Scientist: The target is the guanine nucleotide exchange domain-containing protein of archaeal translation elongation factor EF1B (beta/delta subunit): MGKMLVIFKLYAEENGQLEGILEEAKALKSAEFKDAKREPIAFGLECLKVGFVLPDKIEGVLEKLEADLKAIPNVTEAEQAGMTLL

The starting design is a 91-residue minibinder: PPRRLRRLTLRGPRRTRTAEVEQVDDPEQVAVDIMLNGGYDAFLNNYTATAEDEDGNEVDVAPRAYNGEYIVVSDEEDDELYAFRIIGEDQ

Computed backbone of the complex, before any changes:
């Protein structure tokens, strides 16, 4: 059974919300949080890129993670930004 | 103990490239760092790879993450992940 590494971008209305979003992302049980980085978007606004490890070949795990990320308070968008098998 | 691997050859649809490499620790974290800082480049899906061990034997590996300075590959036969710093390519 392999694993996959998935990168998500999480967006908020204000940069000040990103620390709380990060703490909620770290607390999720739907995937193993690995690391995160802020990424500039425009006009001083940033998004949060987060990396998770998930089991490969288990249906629905990626959909569950995406739903859990979108449910984090103050997240306005969550989009998958990359994936590789491990 | 994990294999010591050297010389990585990537075989793509239009060219083959060989690099001298230095194996580095913590391949999973290296993959995370690559993917957070440059994103996955889809060209890896079109490549196969071999590495050379210290005895000169070829080891088939699958490229997983790459950013020009570091590459992560897997050896699916023994379910091992390897990370390398690229130290010499393009003479």
């Amino acid at each position: 059974m392999g694993k996959m590494l998935v990168i998500f971008k999480l967006y908020a209305e204000e940069n000040g919300q990103l620390e709380g979003i990060l703490e909620e992302a770290k607390a999720l049980k739907s995937a193993e949080f690995k690391d995160a980085k802020r990424e500039p978007i425009a006009f001083g606004l940033e998004c949060l890129k987060v990396g998770f490890v998930l089991p490969d070949k288990i249906e629905g795990v990626l959909e569950k993670l995406e739903a859990d990320l979108k449910a984090i308070p103050n997240v306005t968008e969550a989009e998958q930004a990359g994936m590789t098998l491990l | 103990p994990p294999r010591r691997l050297r010389r990585l050859t990537l075989r793509g649809p239009r060219r083959t490239r060989t690099a001298e490499v230095e194996q580095v620790d913590d391949p999973e974290q290296v993959a995370v760092d690559i993917m957070l800082n440059g994103g996955y480049d889809a060209f890896l899906n079109n490549y196969t790879a071999t590495a050379e061990d210290e005895d000169g034997n070829e080891v088939d590996v699958a490229p997983r993450a790459y950013n020009g300075e570091y590459i992560v590959v897997s050896d699916e036969e023994d379910d091992e992940l390897y990370a390398f710093r690229i130290i010499g390519e393009d003479q």

Where do they meet?

Colleague: Mostly on the target's strands. The binder's first helix lays V32, M35 and L36 across a patch that includes target L5 and I7, bordered by charged residues such as K3, K34 and D35. Binder R64 and L81 meet the target's last residues, T84 to L86. All structures and binding effects here are computed predictions, not measurements.

Scientist: Take D41N with L44E, at two binder loop positions that have no lasting contact with the target. Does predicted binding go down?

Colleague: No, it goes up, and this variant becomes the reference for further substitutions. N41 rests against target T84 and hydrogen-bonds to it and to the M83 backbone, while E44 finds no steady partner. The new bonds may help, but the pairing leaves the credit unassigned.

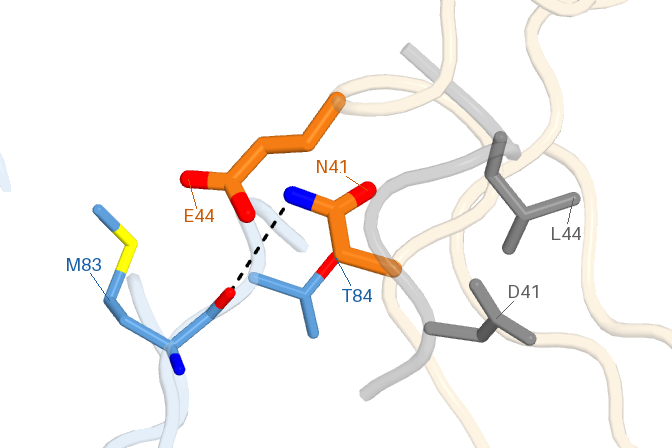
D41N and L44E near target M83 and T84, with the old binder overlaid on the new pose, old side chains gray, new ones orange and target residues blue. These views use one predicted model apiece and draw its polar contacts as dashes; the text goes by what most predictions agree on, which may be fewer bonds.

Scientist: Binder E28, in the first helix, forms salt bridges with target K3 and K34, touches L86 and sits near the like-charged E32. Is modelled binding lower or higher after E28L?

Colleague: Essentially the same, so E28 stays. Leucine still lies against target K34 and L86, and binder F43 picks up target M83. Nonpolar contact and relief from charge repulsion may offset the lost salt bridges.

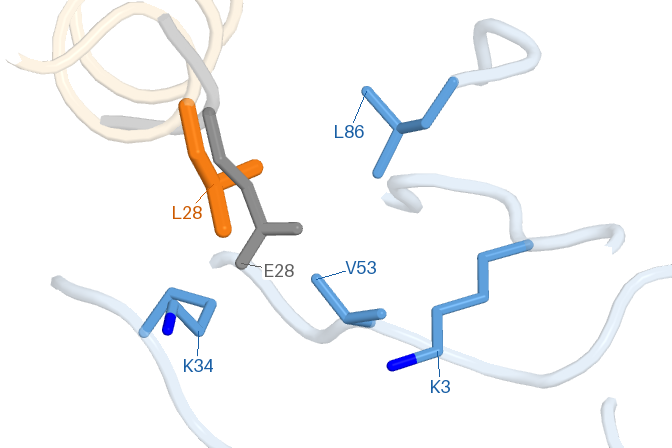
E28L with target K3, K34, V53 and L86.

Scientist: On that helix, L36 contacts target I7, D35, A36, K37, K49 and V50, with a backbone hydrogen bond to K49. Say we introduce L36V. Gain, loss or no real change?

Colleague: A predicted loss. Valine reaches only target A36. Binder E28 also loses its packing against target K34, and binder Q29 its hydrogen bond to target D35. The shorter side chain probably cannot fill this site.

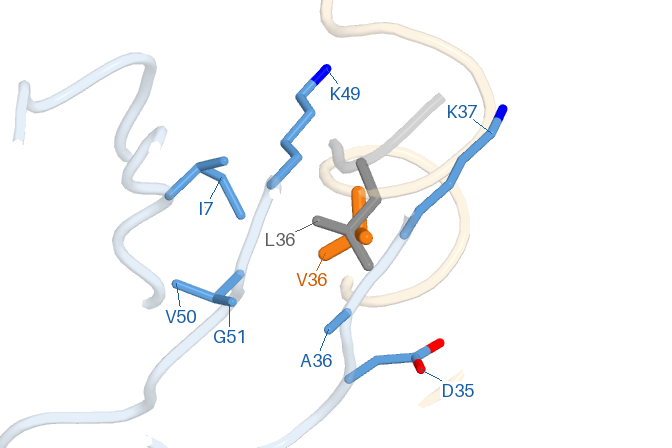
L36V with target I7, D35, A36, K37, K49, V50 and G51.

Scientist: How does E28Y compare with the reference? It replaces the glutamate that pairs with target K3 and K34.

Colleague: Its computed affinity falls far short. Tyrosine keeps only the contact with target L86. Leucine gives up the salt bridges at no apparent cost, so the likelier problem is a bulky ring that fails to settle against target K34.

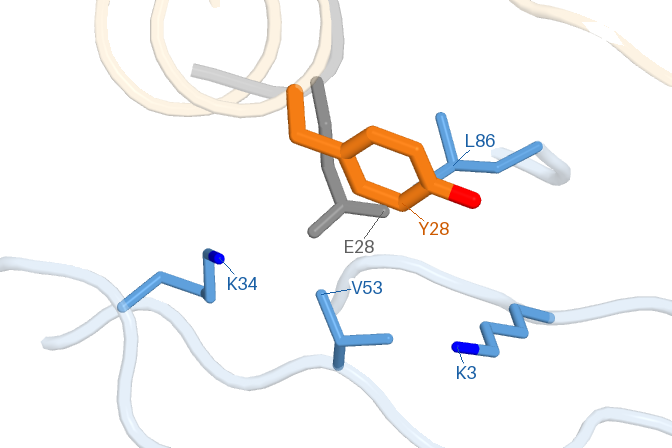
E28Y with target K3, K34, V53 and L86.

Scientist: In the same helix, A31 grazes target L5 and L86, and D33 lies near the like-charged target D35. Does binding drop with A31R and D33E?

Colleague: Yes, it is predicted to drop sharply. The binder can no longer be placed reliably, so its contacts are unknown. Arginine may be too large for alanine's space, though D33E could contribute.

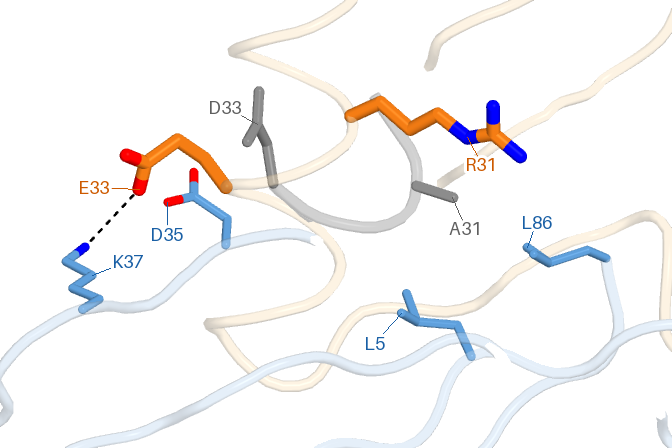
A31R and D33E with target L5, D35, K37 and L86.

Scientist: Binder D78 is in a loop with no stable target contact. Is binding lower or higher after D78E?

Colleague: Neither; the prediction is about level, and D78 stays. Glutamate finds no partner either, consistent with a mild substitution that preserves charge outside the interface.

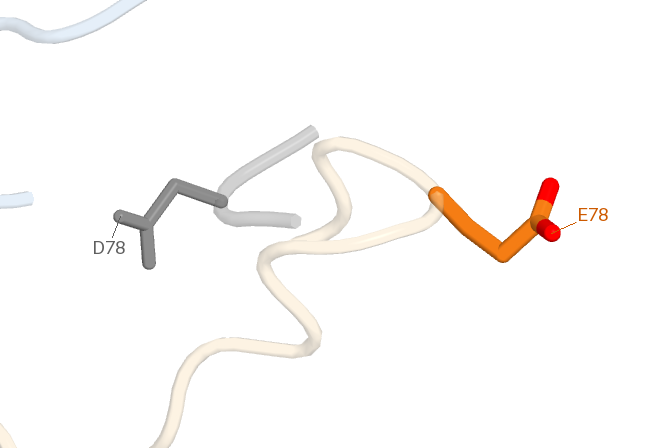
D78E, with the old binder overlaid on the new pose and no target residue close enough to draw.

Scientist: Helix residue V32 sits against target L5 and K34. Suppose we make V32W. Gain, loss or little change?

Colleague: A large predicted loss, with no trustworthy bound arrangement. Valine seems to occupy a snug space, where tryptophan's double ring would push the helix away.

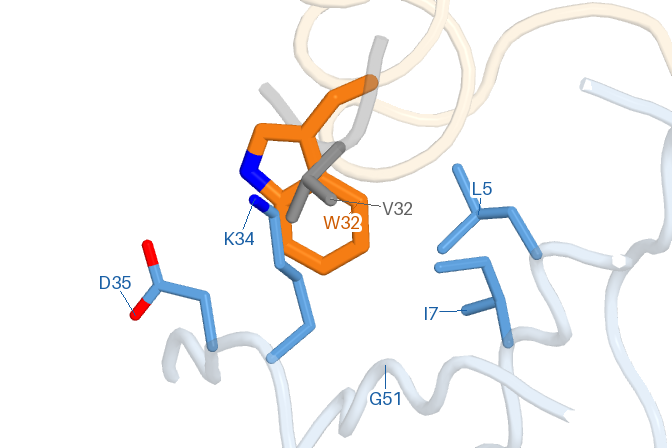
V32W with target L5, I7, K34, D35 and G51.

Scientist: One turn along, binder M35 touches target L5, I7, G82, M83 and T84. How does M35Y compare with the reference?

Colleague: It is expected to bind far more weakly. Tyrosine retains target L5, I7 and T84 but misses G82 and M83. Packing also disappears between binder E28 and target K34, and between binder N41 and target T84. Flexible methionine probably follows this surface as a rigid ring cannot.

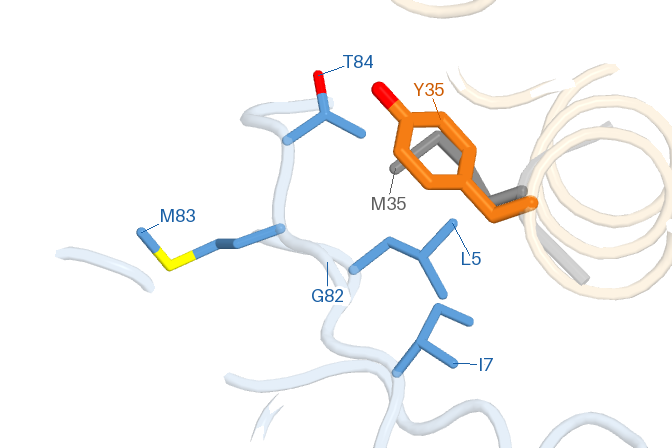
M35Y with target L5, I7, G82, M83 and T84.

Scientist: V30 belongs to that helix but does not steadily engage the target. Does V30A lower binding?

Colleague: No, predicted binding rises, and V30A joins the reference. Alanine makes no lasting contact either, so the contacts don't explain the gain. Its greater tendency to form helices might help.

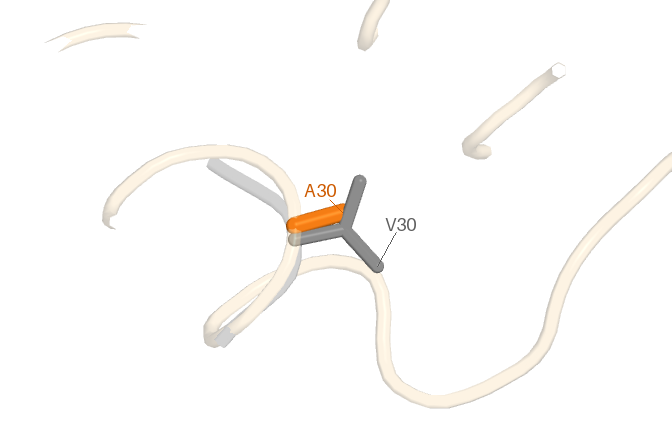
V30A, with no target residue near enough to show.

Scientist: Binder F84, in the sixth strand, also lacks a steady target partner. Lower or higher after F84L?

Colleague: Higher in the prediction, so F84L is carried forward. Leucine stays out of the interface, and binder N41 even loses its hydrogen bond to target T84. A change in the binder's internal packing is possible, but the contacts offer no explanation.

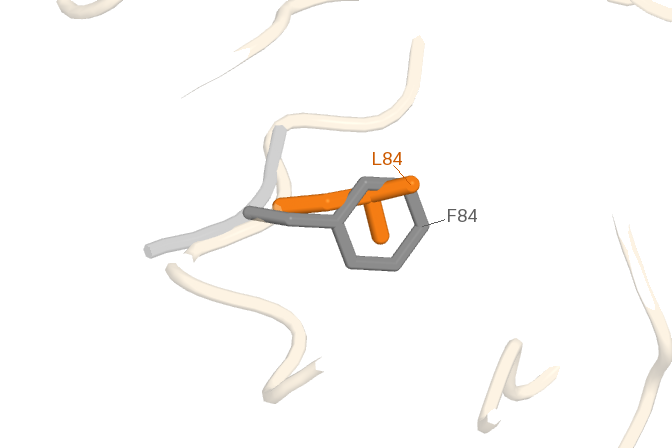
F84L, with no target residue within drawing range.

Scientist: Binder loop residue E44 now just brushes target M83. Say we put in E44I. Gain, loss or no real change?

Colleague: A loss in modelled binding, so E44 remains. Isoleucine has no stable hold on the target. This position may prefer a polar side chain, which would also fit the earlier gain by the variant containing L44E.

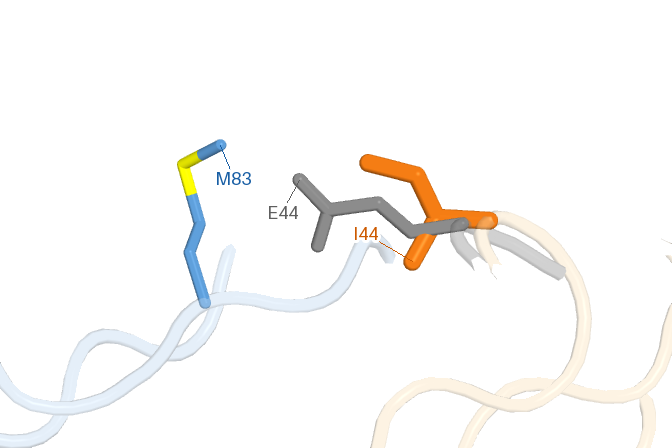
E44I with target M83.

Scientist: Binder V32 meets target L5 and K34, while binder L36 currently meets target I7, D35, A36, K49 and V50. How does V32T with L36H compare?

Colleague: Its predicted affinity is far below the reference. Threonine keeps only target L5, and histidine touches target I7, K37, K49 and V50. Binder E28 stops packing against target K34 and L86, though binder D79 gains target M1. Polar groups probably suit this patch poorly, but neither substitution can be blamed alone.

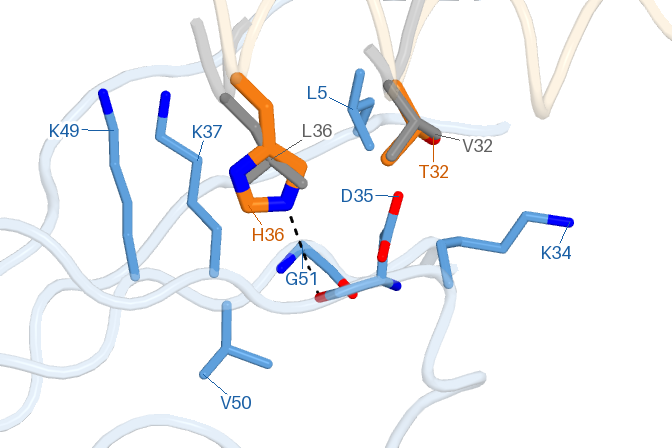
V32T and L36H with target L5, K34, D35, K37, K49, V50 and G51.

Scientist: Binder N41 still leans on target T84 and hydrogen-bonds to the M83 backbone. Does binding go down with N41D, which restores the starting residue?

Colleague: No, computed binding improves, and this becomes the reference. D41 keeps the packing and hydrogen-bonds to target T84 and the L85 backbone. The backbone hydrogen bond to target T84 passes from binder R64 to A65. Aspartate has no steady contact in the starting design, so its value may depend on the substitutions accumulated since.

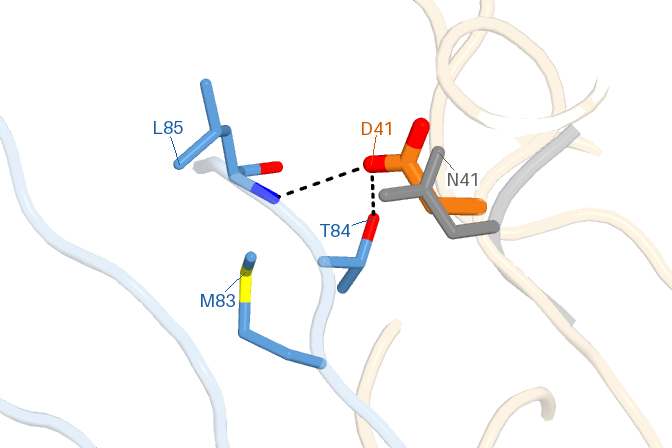
N41D with target M83, T84 and L85.

Scientist: Binder L10 and I71, in the first and fifth strands, have no persistent target contacts. Is binding lower or higher with L10A and I71V?

Colleague: The prediction is much lower. Neither new residue engages the target, yet binder D41 loses both hydrogen bonds while gaining contact with target M83. The backbone bond to target T84 returns from binder A65 to R64. Smaller side chains may loosen the binder's fold and shift this edge, though their separate effects are unknown.

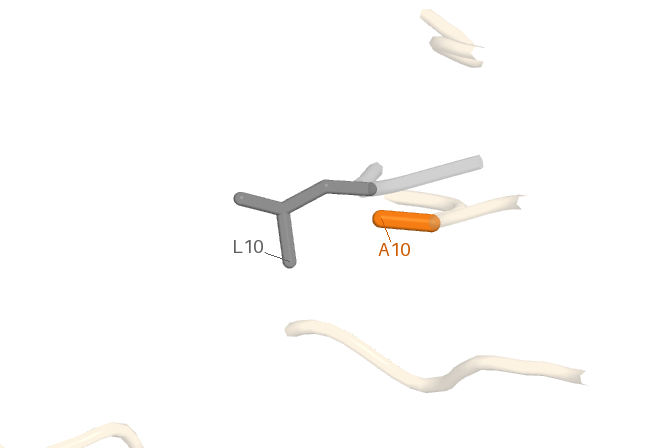
L10A, with no target residue close enough to appear.

Scientist: Binder A31 lightly touches target L5 and L86, and binder D41 bonds to target T84 and L85. Suppose we combine A31E and D41F. Gain, loss or no change?

Colleague: A large predicted loss, and the binder's placement becomes uncertain. Glutamate may crowd a charge against two leucines, while phenylalanine cannot make aspartate's side-chain hydrogen bonds. Either or both could be responsible.

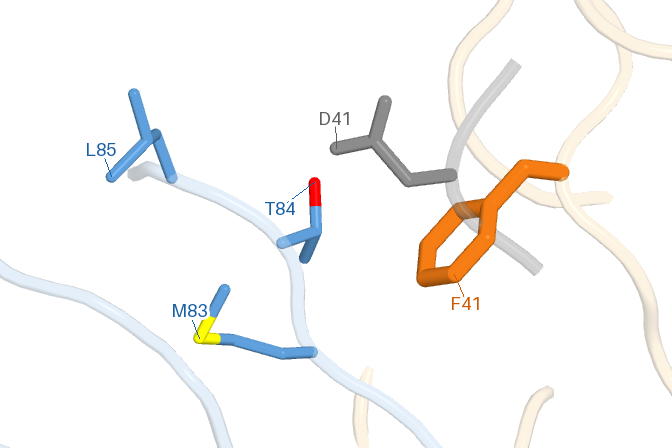
D41F with target M83, T84 and L85.

Scientist: Q29 in the binder's first helix hydrogen-bonds to target D35, and A65 in its fourth strand has a backbone bond to target T84. How does Q29N with A65S compare?

Colleague: It closely matches the reference in predicted affinity and is not kept. The shorter N29 loses target D35, and binder D41 loses its bond to target L85. S65 preserves the backbone bond. The two lost bonds seem dispensable in this combination.

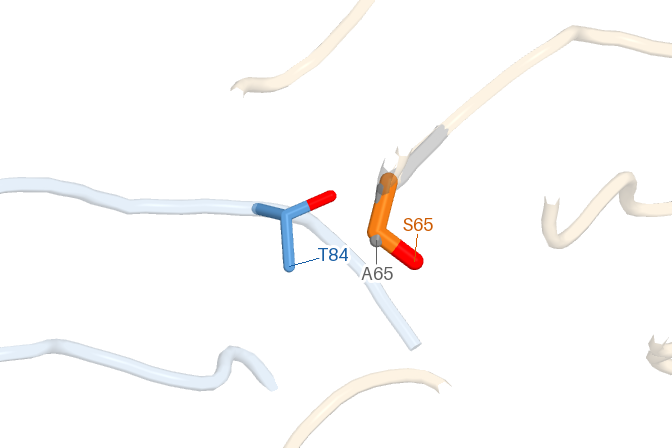
A65S with target T84.

Scientist: Which design comes out best overall?

Colleague: The one carrying V30A, L44E and F84L, with position 41 back at aspartate: PPRRLRRLTLRGPRRTRTAEVEQVDDPEQAAVDIMLNGGYDAFENNYTATAEDEDGNEVDVAPRAYNGEYIVVSDEEDDELYALRIIGEDQ

It is predicted to bind far better than the start, with a confidently modelled interface, although none of the three changed residues makes a steady target contact.

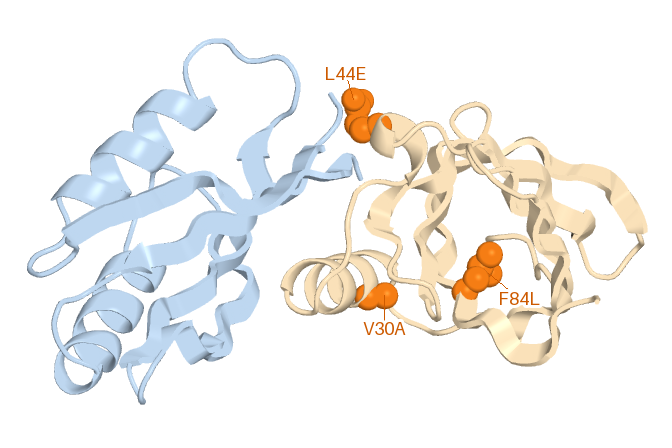
The final complex, with the target pale blue, the binder pale orange and the side chains changed by V30A, L44E and F84L as orange spheres.

Scientist: So what does this target want from a binder?

Colleague: The predictions favor a helix with closely fitted nonpolar side chains over the target's L5 and I7 patch: compact valine at 32, flexible methionine at 35 and leucine's reach at 36. At binder position 28, glutamate or leucine serves, each lying against target K34 and L86. Along target T84 to L86, they favor hydrogen bonds from binder D41 and the A65 backbone, with packing from R64 and L81. Elsewhere in the binder, they prefer A30, E44 and L84.

They argue against aromatic rings at binder positions 28, 32 and 35, and against shortening 36. With less certainty, because the substitutions come in pairs, they also discourage large charged residues at 31, polar ones at 32 and 36, phenylalanine at 41, and trimming L10 and I71.